# Designing a minibinder against a bacterial VWA domain

The target was a von Willebrand factor A (VWA) domain-containing protein from a Gammaproteobacteria bacterium, possibly just one domain of it.

Target sequence: MDPHIKICEELFSACKTEFKNLEYFYFHNFLYESIWKDNRRRQNERMMTEDIMHKYSSDYRIIFVGDATMAPYEITNPGGSIEHWNEEAGALWMKRMVDVYDKVIWLNPVPSDHWEYSTSVEITRSLLEDNMFPLTIRGLEDSMAFLSK

The starting design was a 73-residue minibinder: MKKKIKDYVLPAFVLIIKKEDIESPKNKKEAYLRLYLFIVSEVFSSSNSKEIVIEYLKENGDDEVLELLKKLQ

All structures and binding changes described here were predicted by computer, not observed in an experiment.

The site combined strands with hydrophobic helical surfaces. Binder residues 12–19 ran between two target strands, hydrogen-bonding to the backbone at Glu23, Phe25 and Phe27 on one side and Arg61, Ile63 and Val65 on the other. The binder's first helix lay against target Leu11, Phe12, Phe19, Leu135 and Leu140.

Each candidate was made by mutating the best design so far, and was compared with it.

## E23L + V43L

The E23L + V43L candidate was predicted to bind about as well as the starting design. Binder Leu23 still touched target Ser148 but lacked the glutamate's hydrogen bond, while Leu43 rested on target Pro109, which valine had only grazed. Added packing may have offset the lost bond. Neither mutation was kept.

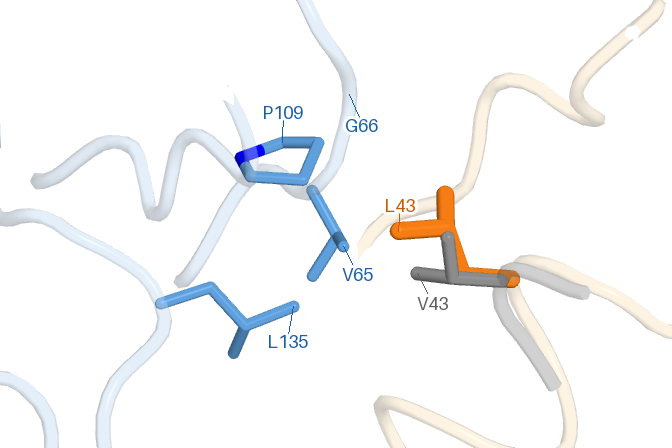
V43L near target Val65, Pro109 and Leu135, with the old side chain gray, the new one orange and target residues blue. In every panel, a dashed line is a polar contact in that particular model; the description keeps to bonds found in a majority of the models.

## L15I + D62E

With L15I + D62E in place, predicted binding rose. Binder Ile15 kept its backbone pairing with target Ile63 but lost contact with Leu22. In a binder loop, Asp62 had made no lasting contact, whereas the longer Glu62 reached target Ile137 and hydrogen-bonded to its backbone. That reach was a plausible benefit, although the mutations were not separated. Both were carried forward.

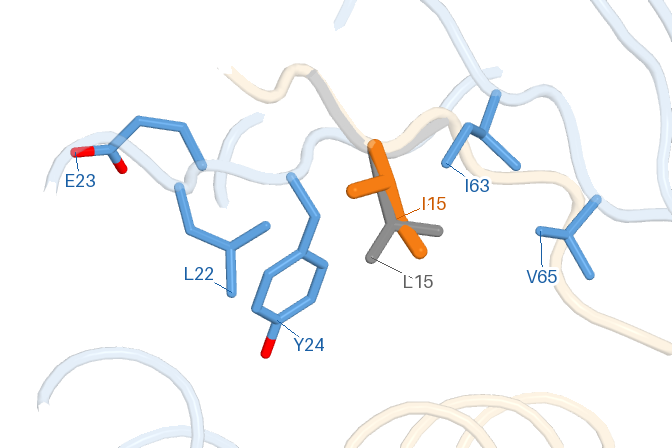
L15I beside target Leu22, Tyr24 and Ile63.

## I16Y + F38A

Once I16Y + F38A was made, the modelled interaction remained comparable. Binder Tyr16 extended the strand's contacts to target Ile52, Met97 and Tyr101. On the helix, Ala38 retained target Leu11 and Phe12 but could not reach Cys8 or Tyr24. Gaining one ring may have balanced losing another, and the pair was set aside.

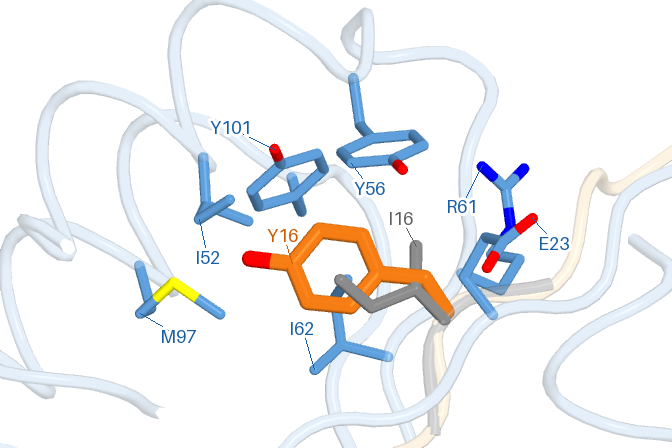
I16Y among target Ile52, Tyr56, Met97 and Tyr101.

## F13L + L35M

Relative to the best design so far, F13L + L35M made the predicted interaction neither stronger nor weaker. Binder Leu13 met target Tyr26 and Val65 as phenylalanine had, suggesting that a ring was unnecessary. Met35 added target Leu22 to its contacts with Cys15, Phe19 and Leu140. Neither was retained.

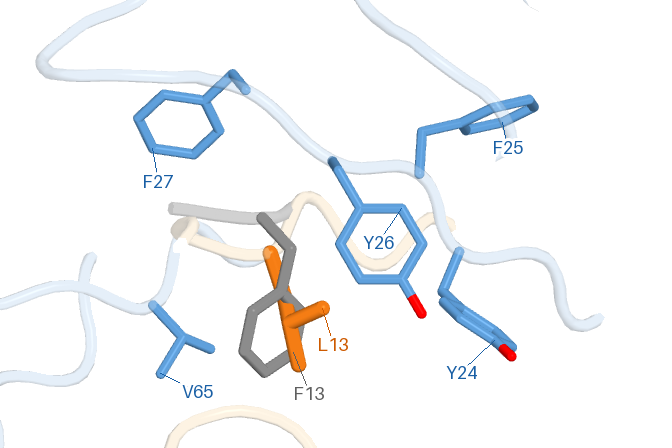
F13L near target Tyr26 and Val65.

## Y32I + N48R

The Y32I + N48R candidate was expected to bind about equally well. On the binder's helix, Ile32 gave up target Phe19 and Met144, kept Glu141 and gained Leu140. Arg48 replaced a hydrogen bond to target Asp2 with a salt bridge, which may have been worth little in an exposed loop. The design stayed unchanged.

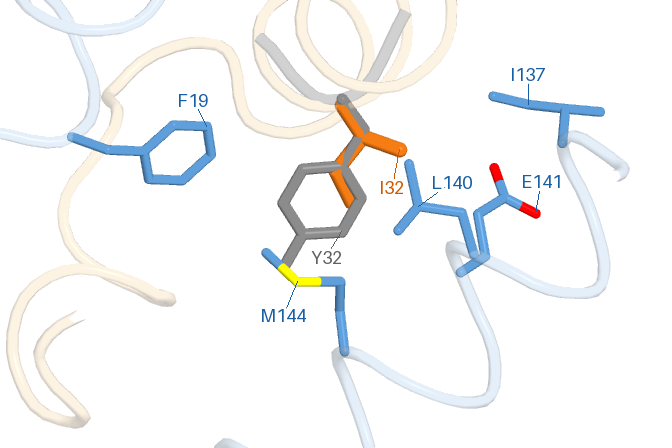
Y32I near target Phe19, Leu140, Glu141 and Met144.

## F13Y + L72M

With F13Y + L72M, computed binding stayed level. Binder Tyr13 held the same contacts with target Tyr26 and Val65, and its hydroxyl found no target partner. Met72, in the last helix, took over leucine's contact with target Leu11. These conservative replacements were not adopted.

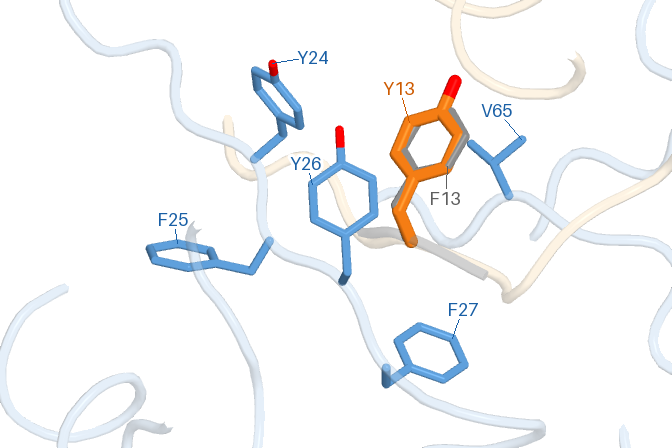
F13Y beside target Tyr26 and Val65.

## I16Q + L72T

After I16Q + L72T, the predicted interaction was preserved. Binder Gln16 lost target Tyr60 but kept Phe25, Tyr56, Ile62 and the backbone bond to Glu23. Thr72 still touched target Leu11. Both positions apparently tolerated more polar side chains, but neither mutation was kept.

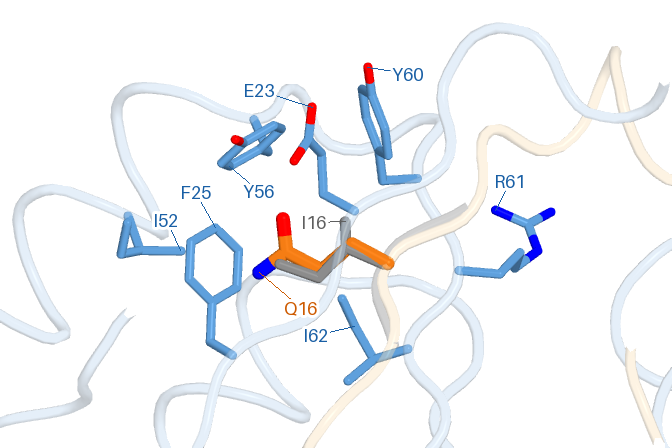
I16Q among target Phe25, Tyr56, Tyr60 and Ile62.

## V14P + I15L

V14P + I15L made the modelled interaction no stronger or weaker. Binder Pro14 still contacted target Phe25, Phe27 and Phe64, and the restored Leu15 touched target Tyr24 and Ile63. Proline has no backbone NH and usually disrupts strands, and the nearby backbone bond from binder Ala12 to target Phe27 did disappear. Extra contacts from binder Val9 may have compensated. The pair was dropped.

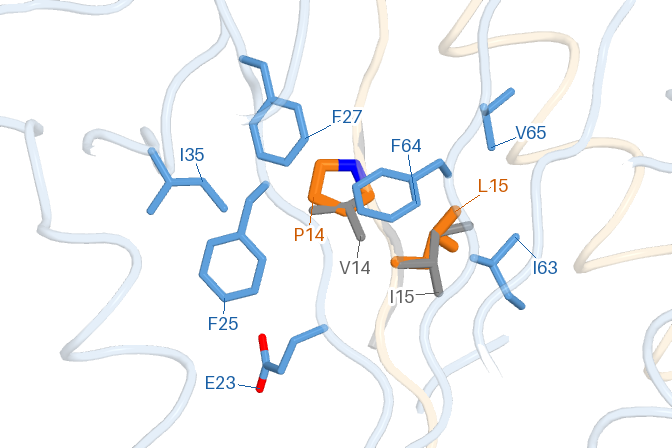
V14P and I15L near target Phe25, Phe27, Ile63 and Phe64.

## P11I + A12D

The P11I + A12D candidate was predicted to bind better. Binder Ile11 lay against target Tyr26, as proline had. Asp12 kept the pairing with target Phe27 and added a hydrogen bond to the backbone of Asn29, despite the nearby negative charge of Asp67. Either that bond or a less constrained backbone leading into the strand could have helped. This became the best design so far.

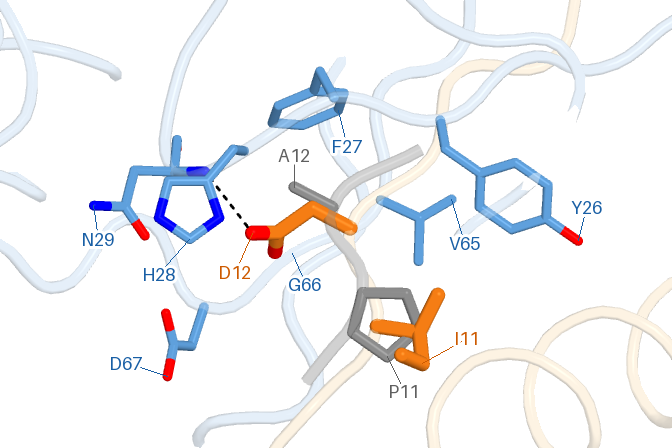
P11I and A12D near target Tyr26, Phe27, Asn29 and Asp67.

## D12A + E42P

With D12A + E42P in place, predicted binding fell sharply. Binder Ala12 lost the bond to target Asn29. Glu42 had packed against and hydrogen-bonded to target Tyr26, whereas Pro42 made no stable contact and may also have distorted the binder's helix. Both were discarded.

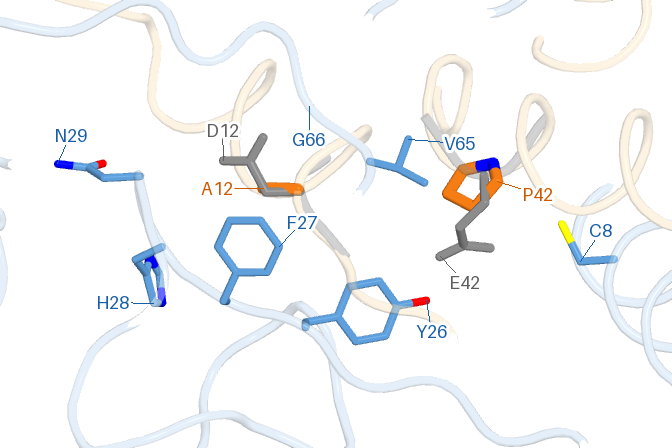
D12A and E42P near target Tyr26, Phe27 and Asn29.

## I22W + R34D

Once I22W + R34D was made, the computed interaction weakened. Binder Trp22 kept isoleucine's contacts and hydrogen-bonded to the backbone of target Met144, but neighboring binder Glu23 lost target Ser148. On the helix, Asp34 gave up arginine's salt bridge to target Glu18. Either charge reversal or a crowded loop could explain the decline, and neither mutation was kept.

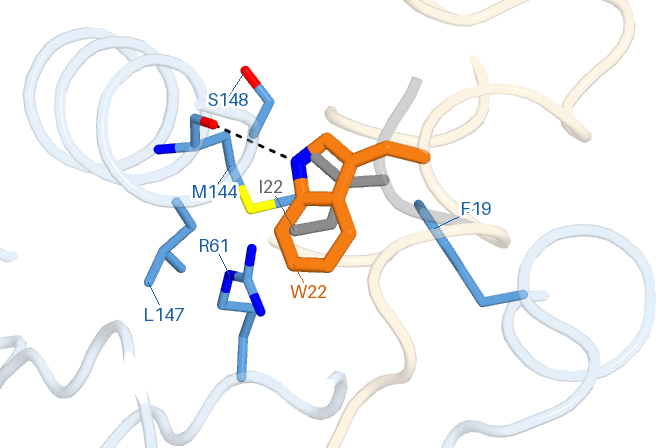
I22W among target Arg61, Met144, Leu147 and Ser148.

## Y36K + F38A

Relative to the best design so far, Y36K + F38A made the predicted interaction weaker. Binder Lys36 still hydrogen-bonded to the backbone of target Leu135 but lost the ring's packing against Ile137 and Leu140. Ala38 lost target Tyr24. Because F38A had been tolerated alongside I16Y, losing Tyr36 was the likelier cause, though Tyr16 might have masked a cost earlier. The pair was rejected.

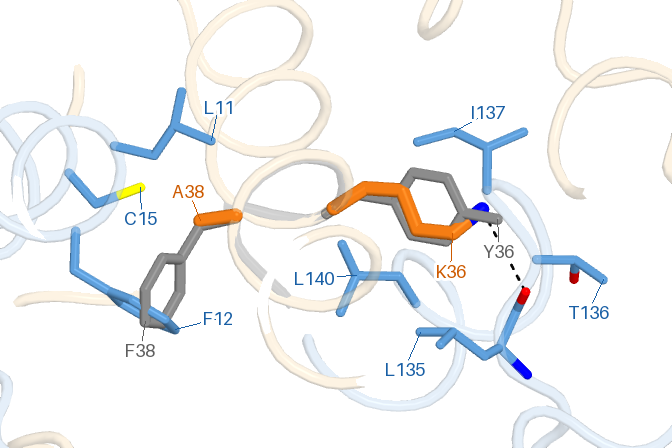
Y36K and F38A near target Leu11, Phe12, Leu135, Ile137 and Leu140.

## I17W + E42W

The I17W + E42W candidate was expected to bind worse. In the binder's strand, Trp17 reached target Met144 and the backbone of Lys20, while Trp42 added target Cys8 and Tyr24 and still bonded to Tyr26. Yet binder Phe13 lost target Tyr24, and binder Lys18 lost its backbone bond to target Asn21. The bulky rings may have displaced their neighbors. Neither was carried forward.

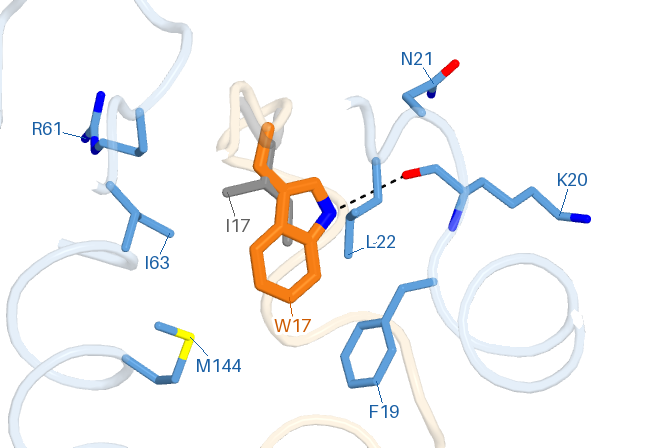
I17W near target Phe19, Lys20, Leu22 and Met144.

## A31G + F44V

With A31G + F44V, modelled binding dropped steeply. Binder Ala31 had nestled against target Glu18 and Phe19, but glycine only brushed Phe19. Val44 lost phenylalanine's marginal contact with target His4. These small losses hardly explained so large an effect. Both residues favor helices less than those they replaced, so the binder's own fold may have suffered. Both were discarded.

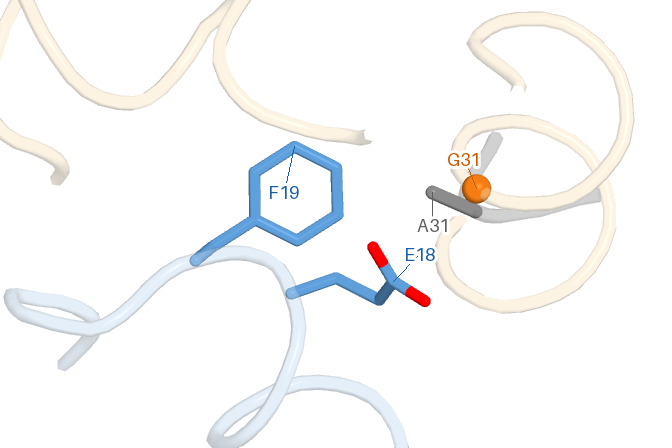
A31G beside target Glu18 and Phe19.

## D21T + Y56F

After D21T + Y56F, the predicted interaction held steady. Binder Thr21 lost the loop's hydrogen bonds to target Lys20 and Asn21. Phe56 lacked the hydroxyl that had bonded to the backbone of target Leu135, but still packed against Leu135 and Pro109. These polar contacts appeared dispensable, though the pair was not adopted.

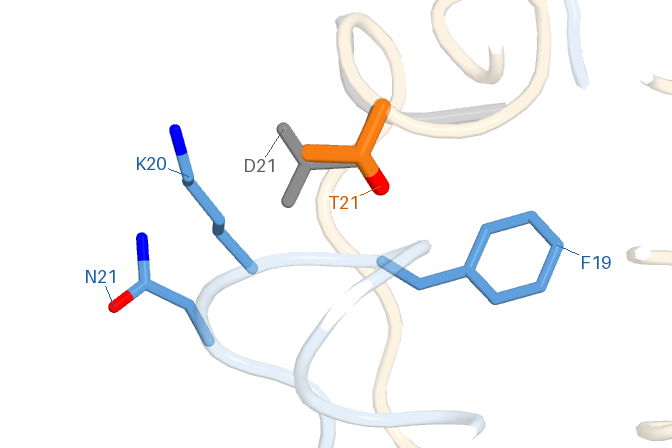
D21T beside target Phe19, Lys20 and Asn21.

## F13P + K18D

F13P + K18D left the computed interaction neither stronger nor weaker. Binder Pro13 lost target Tyr24 but retained Tyr26 and a backbone bond to Val65. Asp18 lost contact with the like-charged target Asp59 while still pairing with Asn21. The surviving backbone bonds may explain this tolerance. Neither mutation was kept.

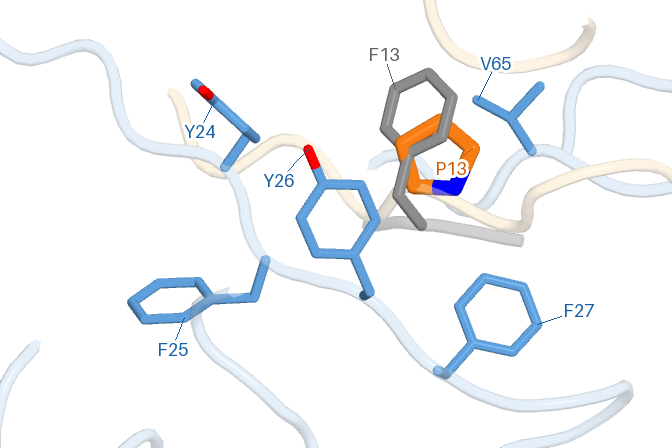
F13P near target Tyr24, Tyr26 and Val65.

## D12E + V14L

The D12E + V14L candidate was predicted to bind much as before. Binder Glu12 preserved the bond to target Asn29 and remained near Asp67. Leu14 exchanged target Phe27 for Ile62, keeping Phe25 and Phe64. There appeared to be room for slightly larger side chains, but the pair was set aside.

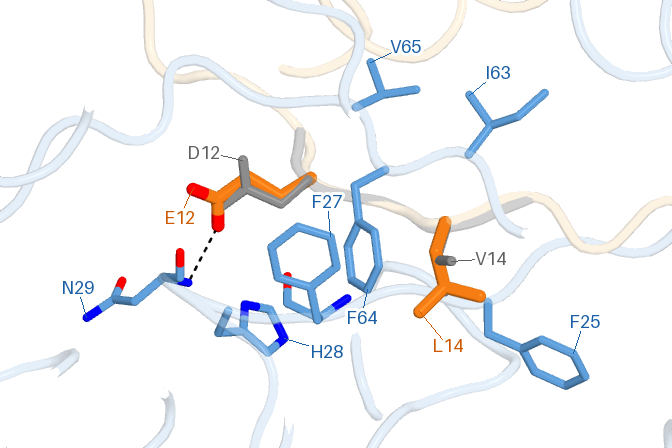
D12E and V14L near target Phe25, Phe27, Asn29 and Phe64.

## L35I + F38Y

With L35I + F38Y in place, expected binding stayed level. Binder Ile35 traded target Leu140 for Leu22 and Met144, while Tyr38 kept target Leu11 and Phe12 but lost Tyr24. The helix seemed merely to redistribute its hydrophobic packing, and neither mutation was retained.

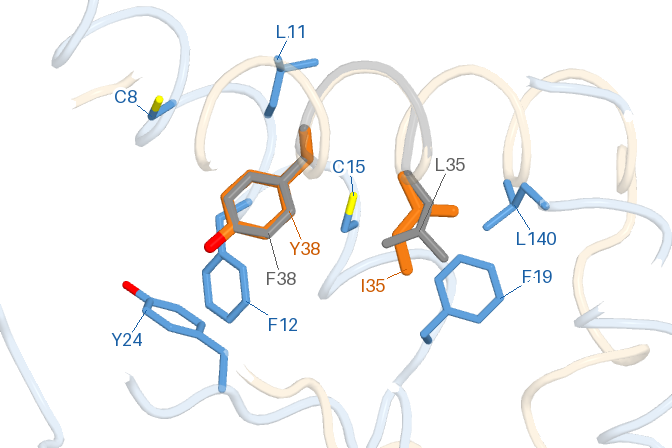
L35I and F38Y near target Leu11, Phe12, Phe19 and Leu140.

## D12A + I15L

Once D12A + I15L was made, the predicted interaction was essentially preserved, and the pair was not kept. Binder Ala12 lost both the bond to target Asn29 and the proximity to Asp67, while Leu15 added target Tyr24.

Reverting both positions at no clear cost suggested that P11I and D62E underlay the earlier gains, although neither was tested alone. It also pointed to proline as the main problem in D12A + E42P.

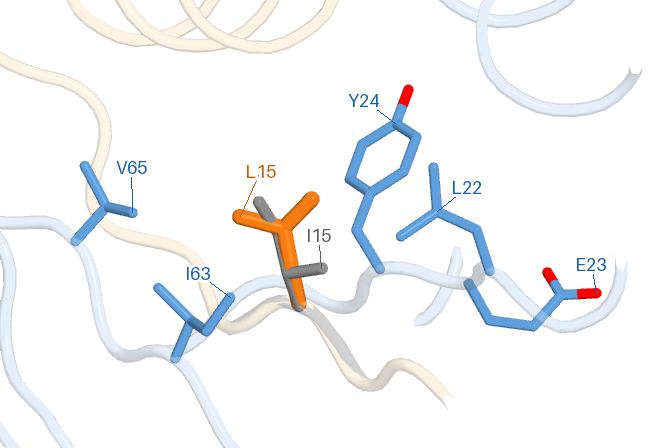
I15L beside target Tyr24 and Ile63.

## The final design

The best design overall carried P11I + A12D + L15I + D62E. It was predicted to bind far better than the starting design, with a confidently modelled interface.

Final sequence: MKKKIKDYVLIDFVIIIKKEDIESPKNKKEAYLRLYLFIVSEVFSSSNSKEIVIEYLKENGEDEVLELLKKLQ

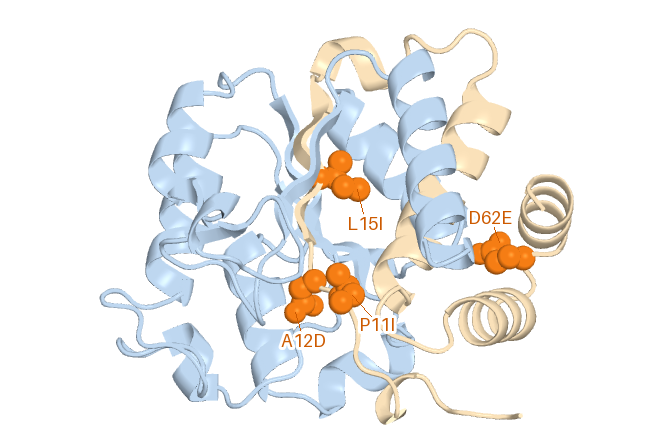
The final complex, with the target pale blue, the binder pale orange and side chains that differ from the start as orange spheres.

## What the target wants from a binder

The predictions favored a binder strand paired with both target strands through residues 12–19. Its side chains were often interchangeable, especially at 13 and 16, with hydrophobic residues suiting 14 and 15. The best designs entered this strand through Ile11 and used Glu62 to reach the backbone of target Ile137.

On the binder's first helix, the predictions favored a small Ala31 against target Phe19, a positive Arg34 opposite Glu18, an aliphatic residue at 35, an aromatic Tyr36 over Ile137 and Leu140, and Glu42 bonding to Tyr26.

They argued against proline or glycine in that helix, an acid at 34, lysine at 36, and tryptophan at 17, 22 or 42. Since every mutation came with a partner, each of these warnings remained an inference.